A tryptophan on a strand, a few residues beyond a helix rich in alanine and glutamate, was the landmark of this binding site. The target was a prolyl 4-hydroxylase alpha subunit Fe(2+) 2OG dioxygenase domain-containing protein from an unclassified Variovorax.

Target sequence: MAGAAARRARATEFAWGAIQGQIVLPDEVAGAAREAGALAYAQAEAEEFCAESVVWLPDAAWMRLCEPLFPAGALLELGFVRTPGQRSRVYSTHGTDAHEDDEGSVFVLVLANDGLTFKQGRQSHRTAPGQWFVFNDRQTHLVKETARSSSYVFWHVPLSRM

Starting minibinder, 94 residues: MSEEEKTKWQRFKERLKKEYELGLKLQKELSEEEREKLGKMTAEEVRKLAVAAIKKVFRERKEEGLGDYEENLVAGLAAGNALIDAYLIKVIER

The binder's first helix lay against that tryptophan, Trp56, while its third and fourth helices covered the target's stretch from Ala32 to Phe49. All structures and binding outcomes described here were computed, not measured. Each variant was made from the best design so far and compared with it.

I92W, in the binder's fourth helix, was predicted to weaken binding greatly. Ile92 had rested against the target's Ala32, Ala61 and Leu65, a nonpolar patch that suits a compact, branched side chain. The variant could not be placed reliably, but an indole ring was probably too bulky there.

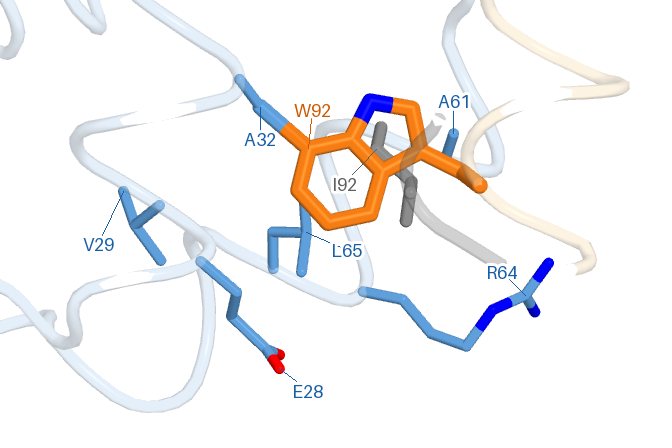
I92W near the target's Ala32, Ala61 and Leu65, with the old side chain gray, the new one orange and target residues blue. Dashes in these pictures mark polar contacts in a single prediction; the text counts only contacts that most of the models share.

With F12N, in the first helix, predicted affinity fell. Phe12 had covered the target's Glu52 and Val54. No dependable model of the new complex emerged, though a small polar amide would be expected to shield the valine less well than an aromatic ring.

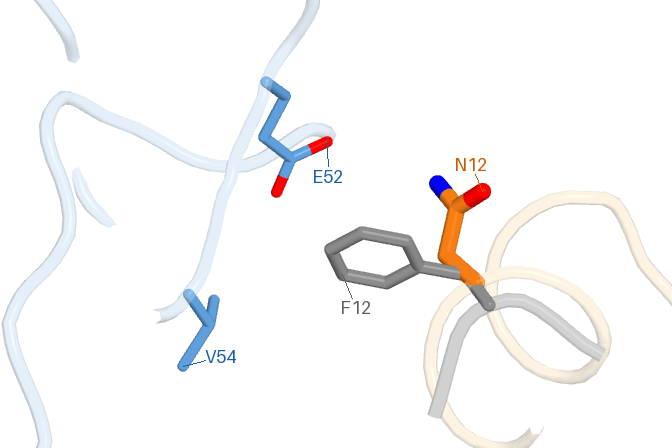
F12N beside the target's Glu52 and Val54.

Together, V51D and L73A were predicted to weaken binding, and left the binder's placement uncertain. Val51, in the third helix, had touched the target's Ala42, Glu45 and Ala46, while Leu73, in the fourth, had met its Phe49. Aspartate may have been repelled by Glu45, and alanine may have fallen short of Phe49; their effects could not be separated.

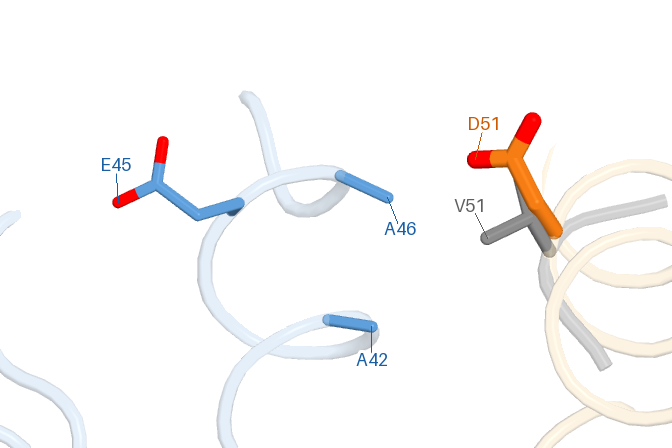
V51D among the target's Ala42, Glu45 and Ala46.

T7S left predicted affinity essentially unchanged, and was not kept. Neither threonine nor serine at this first-helix position made lasting contact with the target, so removing a methyl group plausibly mattered little.

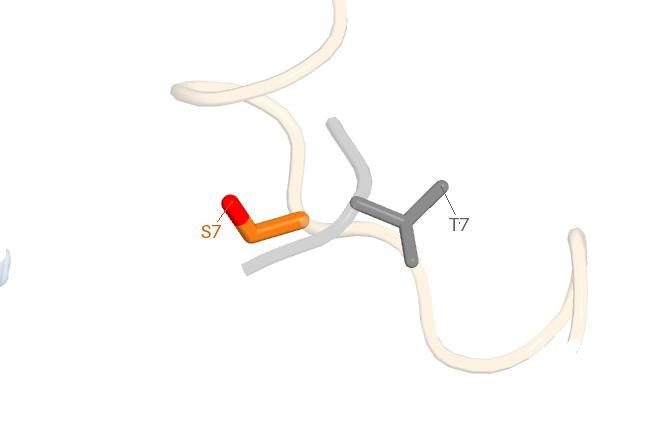
T7S, with no target residue near enough to be drawn.

D85L, in the fourth helix, also made no appreciable difference to predicted binding. Asp85 had leaned on the target's Pro58, and leucine reached Leu57 as well. Elsewhere the binder's Asn81 gained a hydrogen bond to the target's Gln43, but its Tyr20 and Tyr69 each lost one. Gains and losses may have cancelled, and the substitution was dropped.

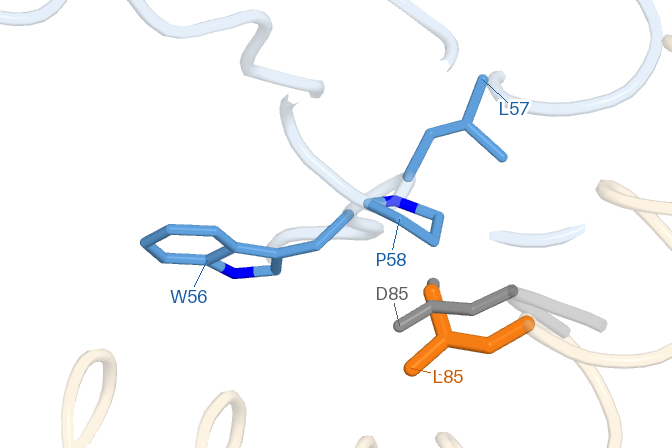
D85L alongside the target's Trp56, Leu57 and Pro58.

Predicted affinity fell sharply with I92N, for which no trustworthy binding arrangement was found. Asparagine is near isoleucine in size but polar, a poor partner for the target's Ala32, Ala61 and Leu65. Taken with the tryptophan result, this suggested that the patch needed both modest size and hydrophobicity.

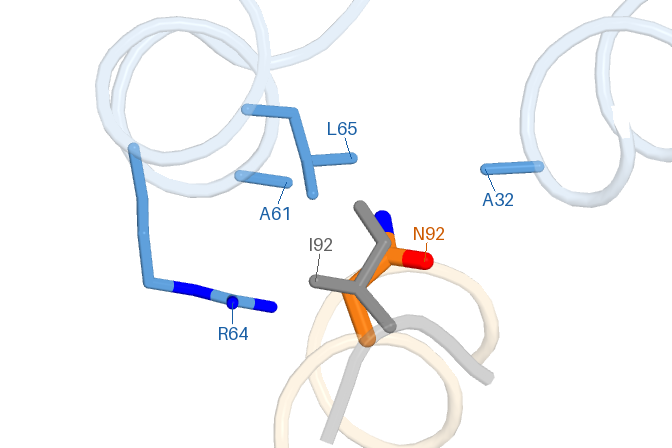
I92N near the target's Ala32, Ala61 and Leu65.

The fourth-helix pair I84M and L88K was predicted to weaken binding severely. Both original residues had pressed on the target's Leu39, with Leu88 also touching Glu35 and Ala36. Burying a charged lysine there was a plausible cause, but the variant had no reliable placement, and methionine could have contributed.

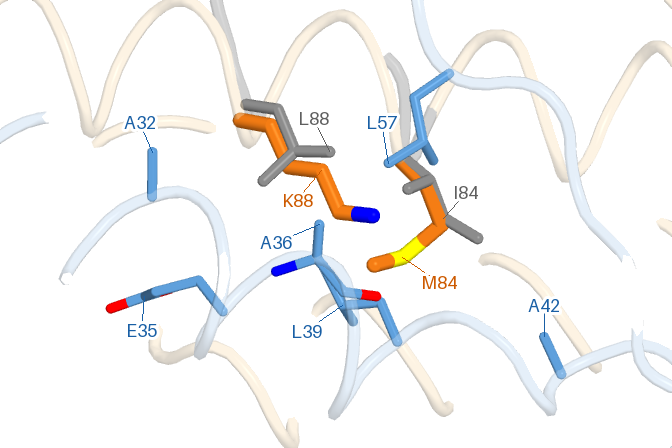
L88K and I84M near the target's Glu35, Ala36 and Leu39, with the variant laid onto the earlier design's pose.

Combining R15K and Y20L in the first helix lowered predicted affinity. Arg15 had only grazed the target's Glu52, whereas Tyr20 had lain against Trp56 and hydrogen-bonded to Asp59, including its backbone. Leucine lacks both the ring and the hydroxyl, making it the likelier cause, although neither substitution was tested alone and the new contacts remained uncertain.

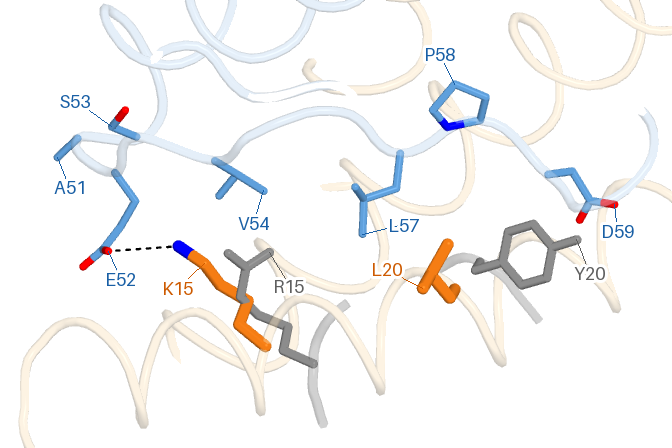
Y20L and R15K near the target's Glu52, Val54, Pro58 and Asp59.

A large fall in predicted affinity followed K55F and V91S. Lys55, in the third helix, had touched the target's Ala46, and Val91, in the fourth, its Glu35. The variant could not be positioned with confidence. Losing a positive charge near an acidic stretch could have hurt, as could losing valine's nonpolar surface.

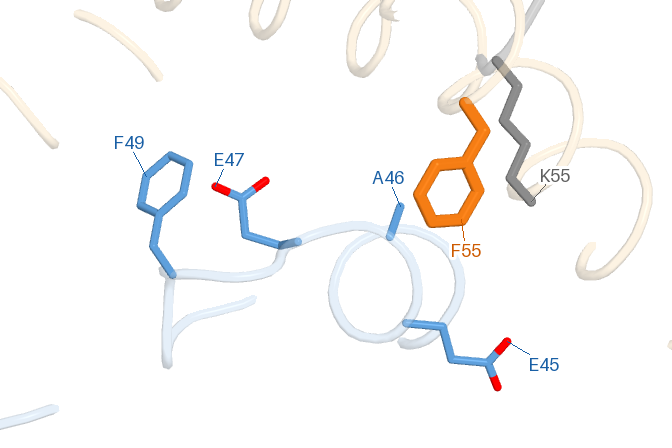
K55F near the target's Glu45, Ala46, Glu47 and Phe49.

F58M, in the third helix, was predicted to strengthen binding. Phe58 had rested on the target's Phe49, yet methionine made no persistent target contact. Elsewhere the binder's Arg15 formed a salt bridge with the target's Glu47, its Leu73 met the same glutamate, and its Glu19 hydrogen-bonded to Gln43, while Ile54 and Tyr69 lost contacts. Removing the rigid ring may have let the target's loop settle differently. This variant became the best design so far.

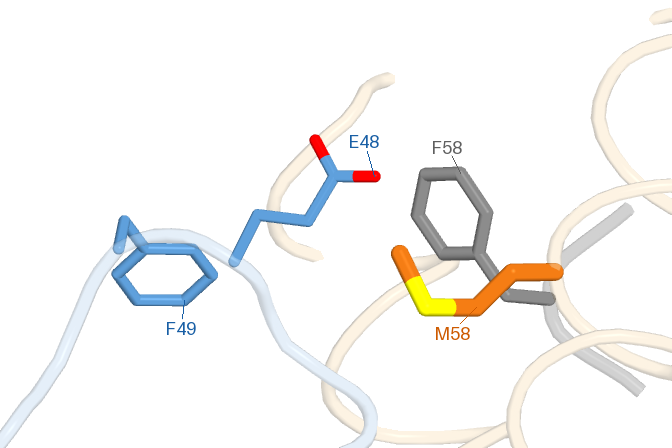
F58M beside the target's Glu48 and Phe49.

Predicted affinity rose again with D85Y, which was carried forward alongside F58M. Tyrosine kept aspartate's contact with the target's Pro58 and added a hydrogen bond to the backbone of Trp56. The binder's Tyr20 and Asn81 also gained hydrogen bonds and its Leu24 reached Pro58, although the contacts just gained by Arg15, Glu19 and Leu73 disappeared. Since leucine had made no difference in the starting design, the benefit probably came from pairing a ring with a far-reaching hydroxyl, beyond simply removing a charge.

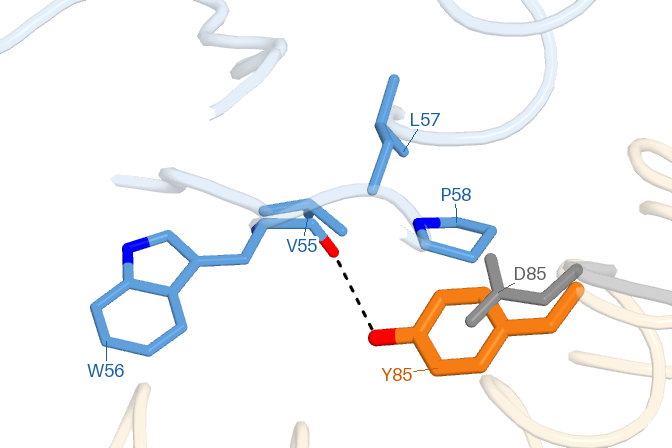
D85Y alongside the target's Trp56, Leu57 and Pro58.

V51I was predicted to weaken binding. Isoleucine touched the target's Ala42 and Glu45 just as valine had, and the binder's Leu73 regained Glu47, so the contacts did not explain the decline. Room against the target's helix may have been too tight for an extra carbon.

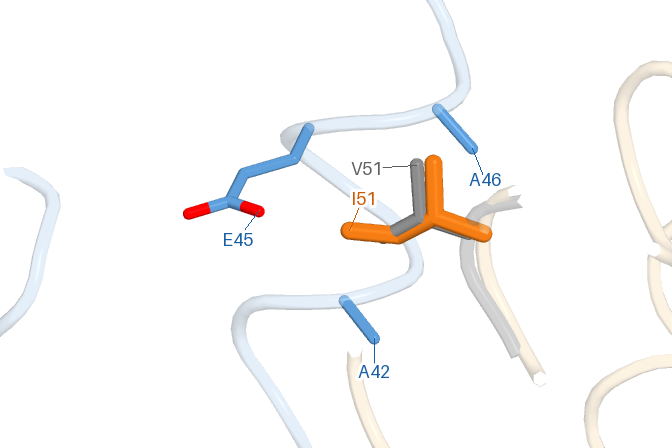
V51I among the target's Ala42, Glu45 and Ala46.

With I84F, predicted affinity dropped steeply. Phenylalanine still met the target's Leu39, but the binder's Tyr20 lost Pro58 and its Leu73 lost Phe49, while its Phe12 and Ile89 picked up contacts. The larger ring may have shifted how the helices sat. Both variants that replaced Ile84 had now fared much worse, consistent with a close fit for isoleucine.

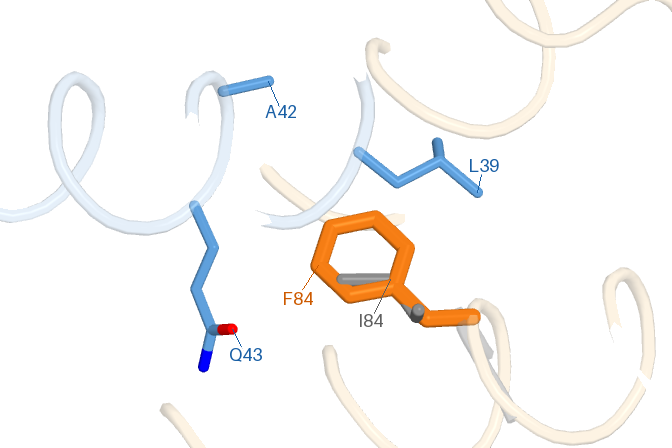
I84F near the target's Leu39, Ala42 and Gln43.

L77F and I89D, both in the fourth helix, were together predicted to strengthen binding. Leu77 had touched the target's Gln43 and Phe49; phenylalanine kept Gln43 and exchanged Phe49 for Glu47 and Cys50. Ile89 had merely brushed the target's Ala61, and aspartate made no lasting contact. The binder's Tyr69 also gained a hydrogen bond to Glu47, and its Trp9 and Leu16 gained contacts, while Leu73 and Ile92 lost some. The ring may have filled the space beside the loop better, but neither substitution could be credited alone. Both joined the best design so far.

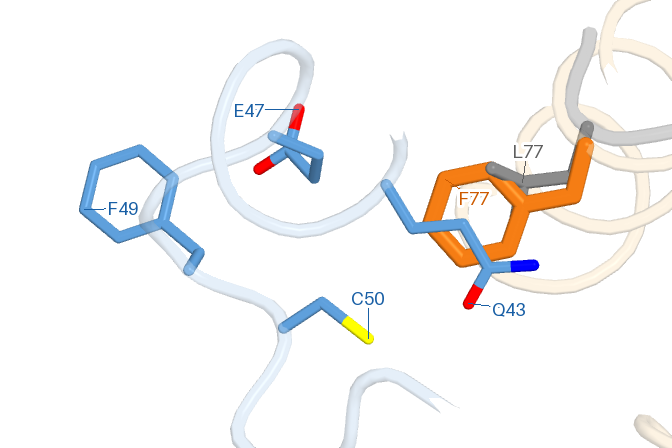
L77F among the target's Gln43, Glu47, Phe49 and Cys50.

Y69F, in the fourth helix, left predicted binding about the same, and was not adopted. Tyr69 had lain against the target's Glu47 and hydrogen-bonded to it, whereas phenylalanine made only glancing contact. That bond apparently added little, perhaps because water could take its place.

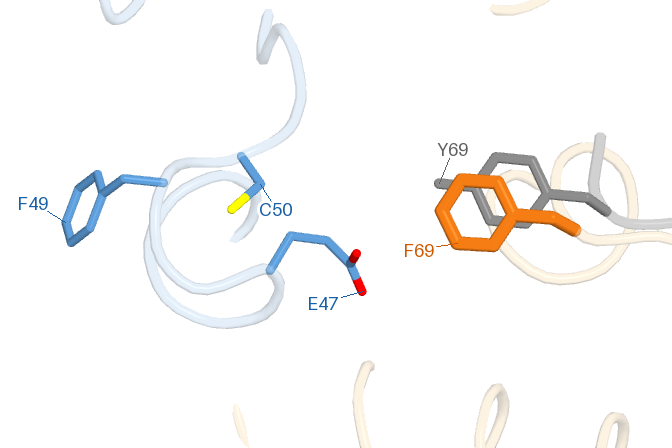
Y69F near the target's Glu47, Phe49 and Cys50.

The best design overall carried F58M, L77F, D85Y and I89D. It was predicted to bind far more strongly than the starting design, with a confidently modelled interface.

Final sequence: MSEEEKTKWQRFKERLKKEYELGLKLQKELSEEEREKLGKMTAEEVRKLAVAAIKKVMRERKEEGLGDYEENLVAGFAAGNALIYAYLDKVIER

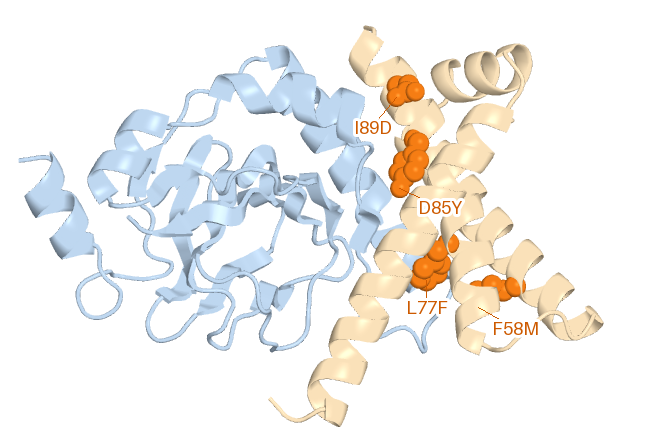
The whole final complex, with the target pale blue, the binder pale orange and side chains that differ from the start as orange spheres.

The predictions favored a closely fitted nonpolar face against the target's helices: binder Ile84 and Leu88 on Leu39, Val51 against Ala42 and Ala46, and Ile92 against Trp62 and Leu65. Along the target's strand and the following loop, they favored aromatic residues, with Phe12 over Val54 and with Tyr20 and Tyr85 flanking Pro58 and hydrogen-bonding to the backbone. Beside the target's Glu47 loop, they favored methionine over phenylalanine at binder position 58, and Phe77 when paired with Asp89. Salt bridges from the binder's Lys13 to Asp101 and Asp102, and from its Arg47 to Glu45, suited the acidic surroundings but were never tested.

The changes to avoid, by these predictions, were extra bulk at binder positions 51, 84 and 92 and small polar residues at 12 and 92. Charges at 51 and 88, and replacement of Tyr20, Lys55, Leu73 or Val91, were also suspect, though seen only in pairs.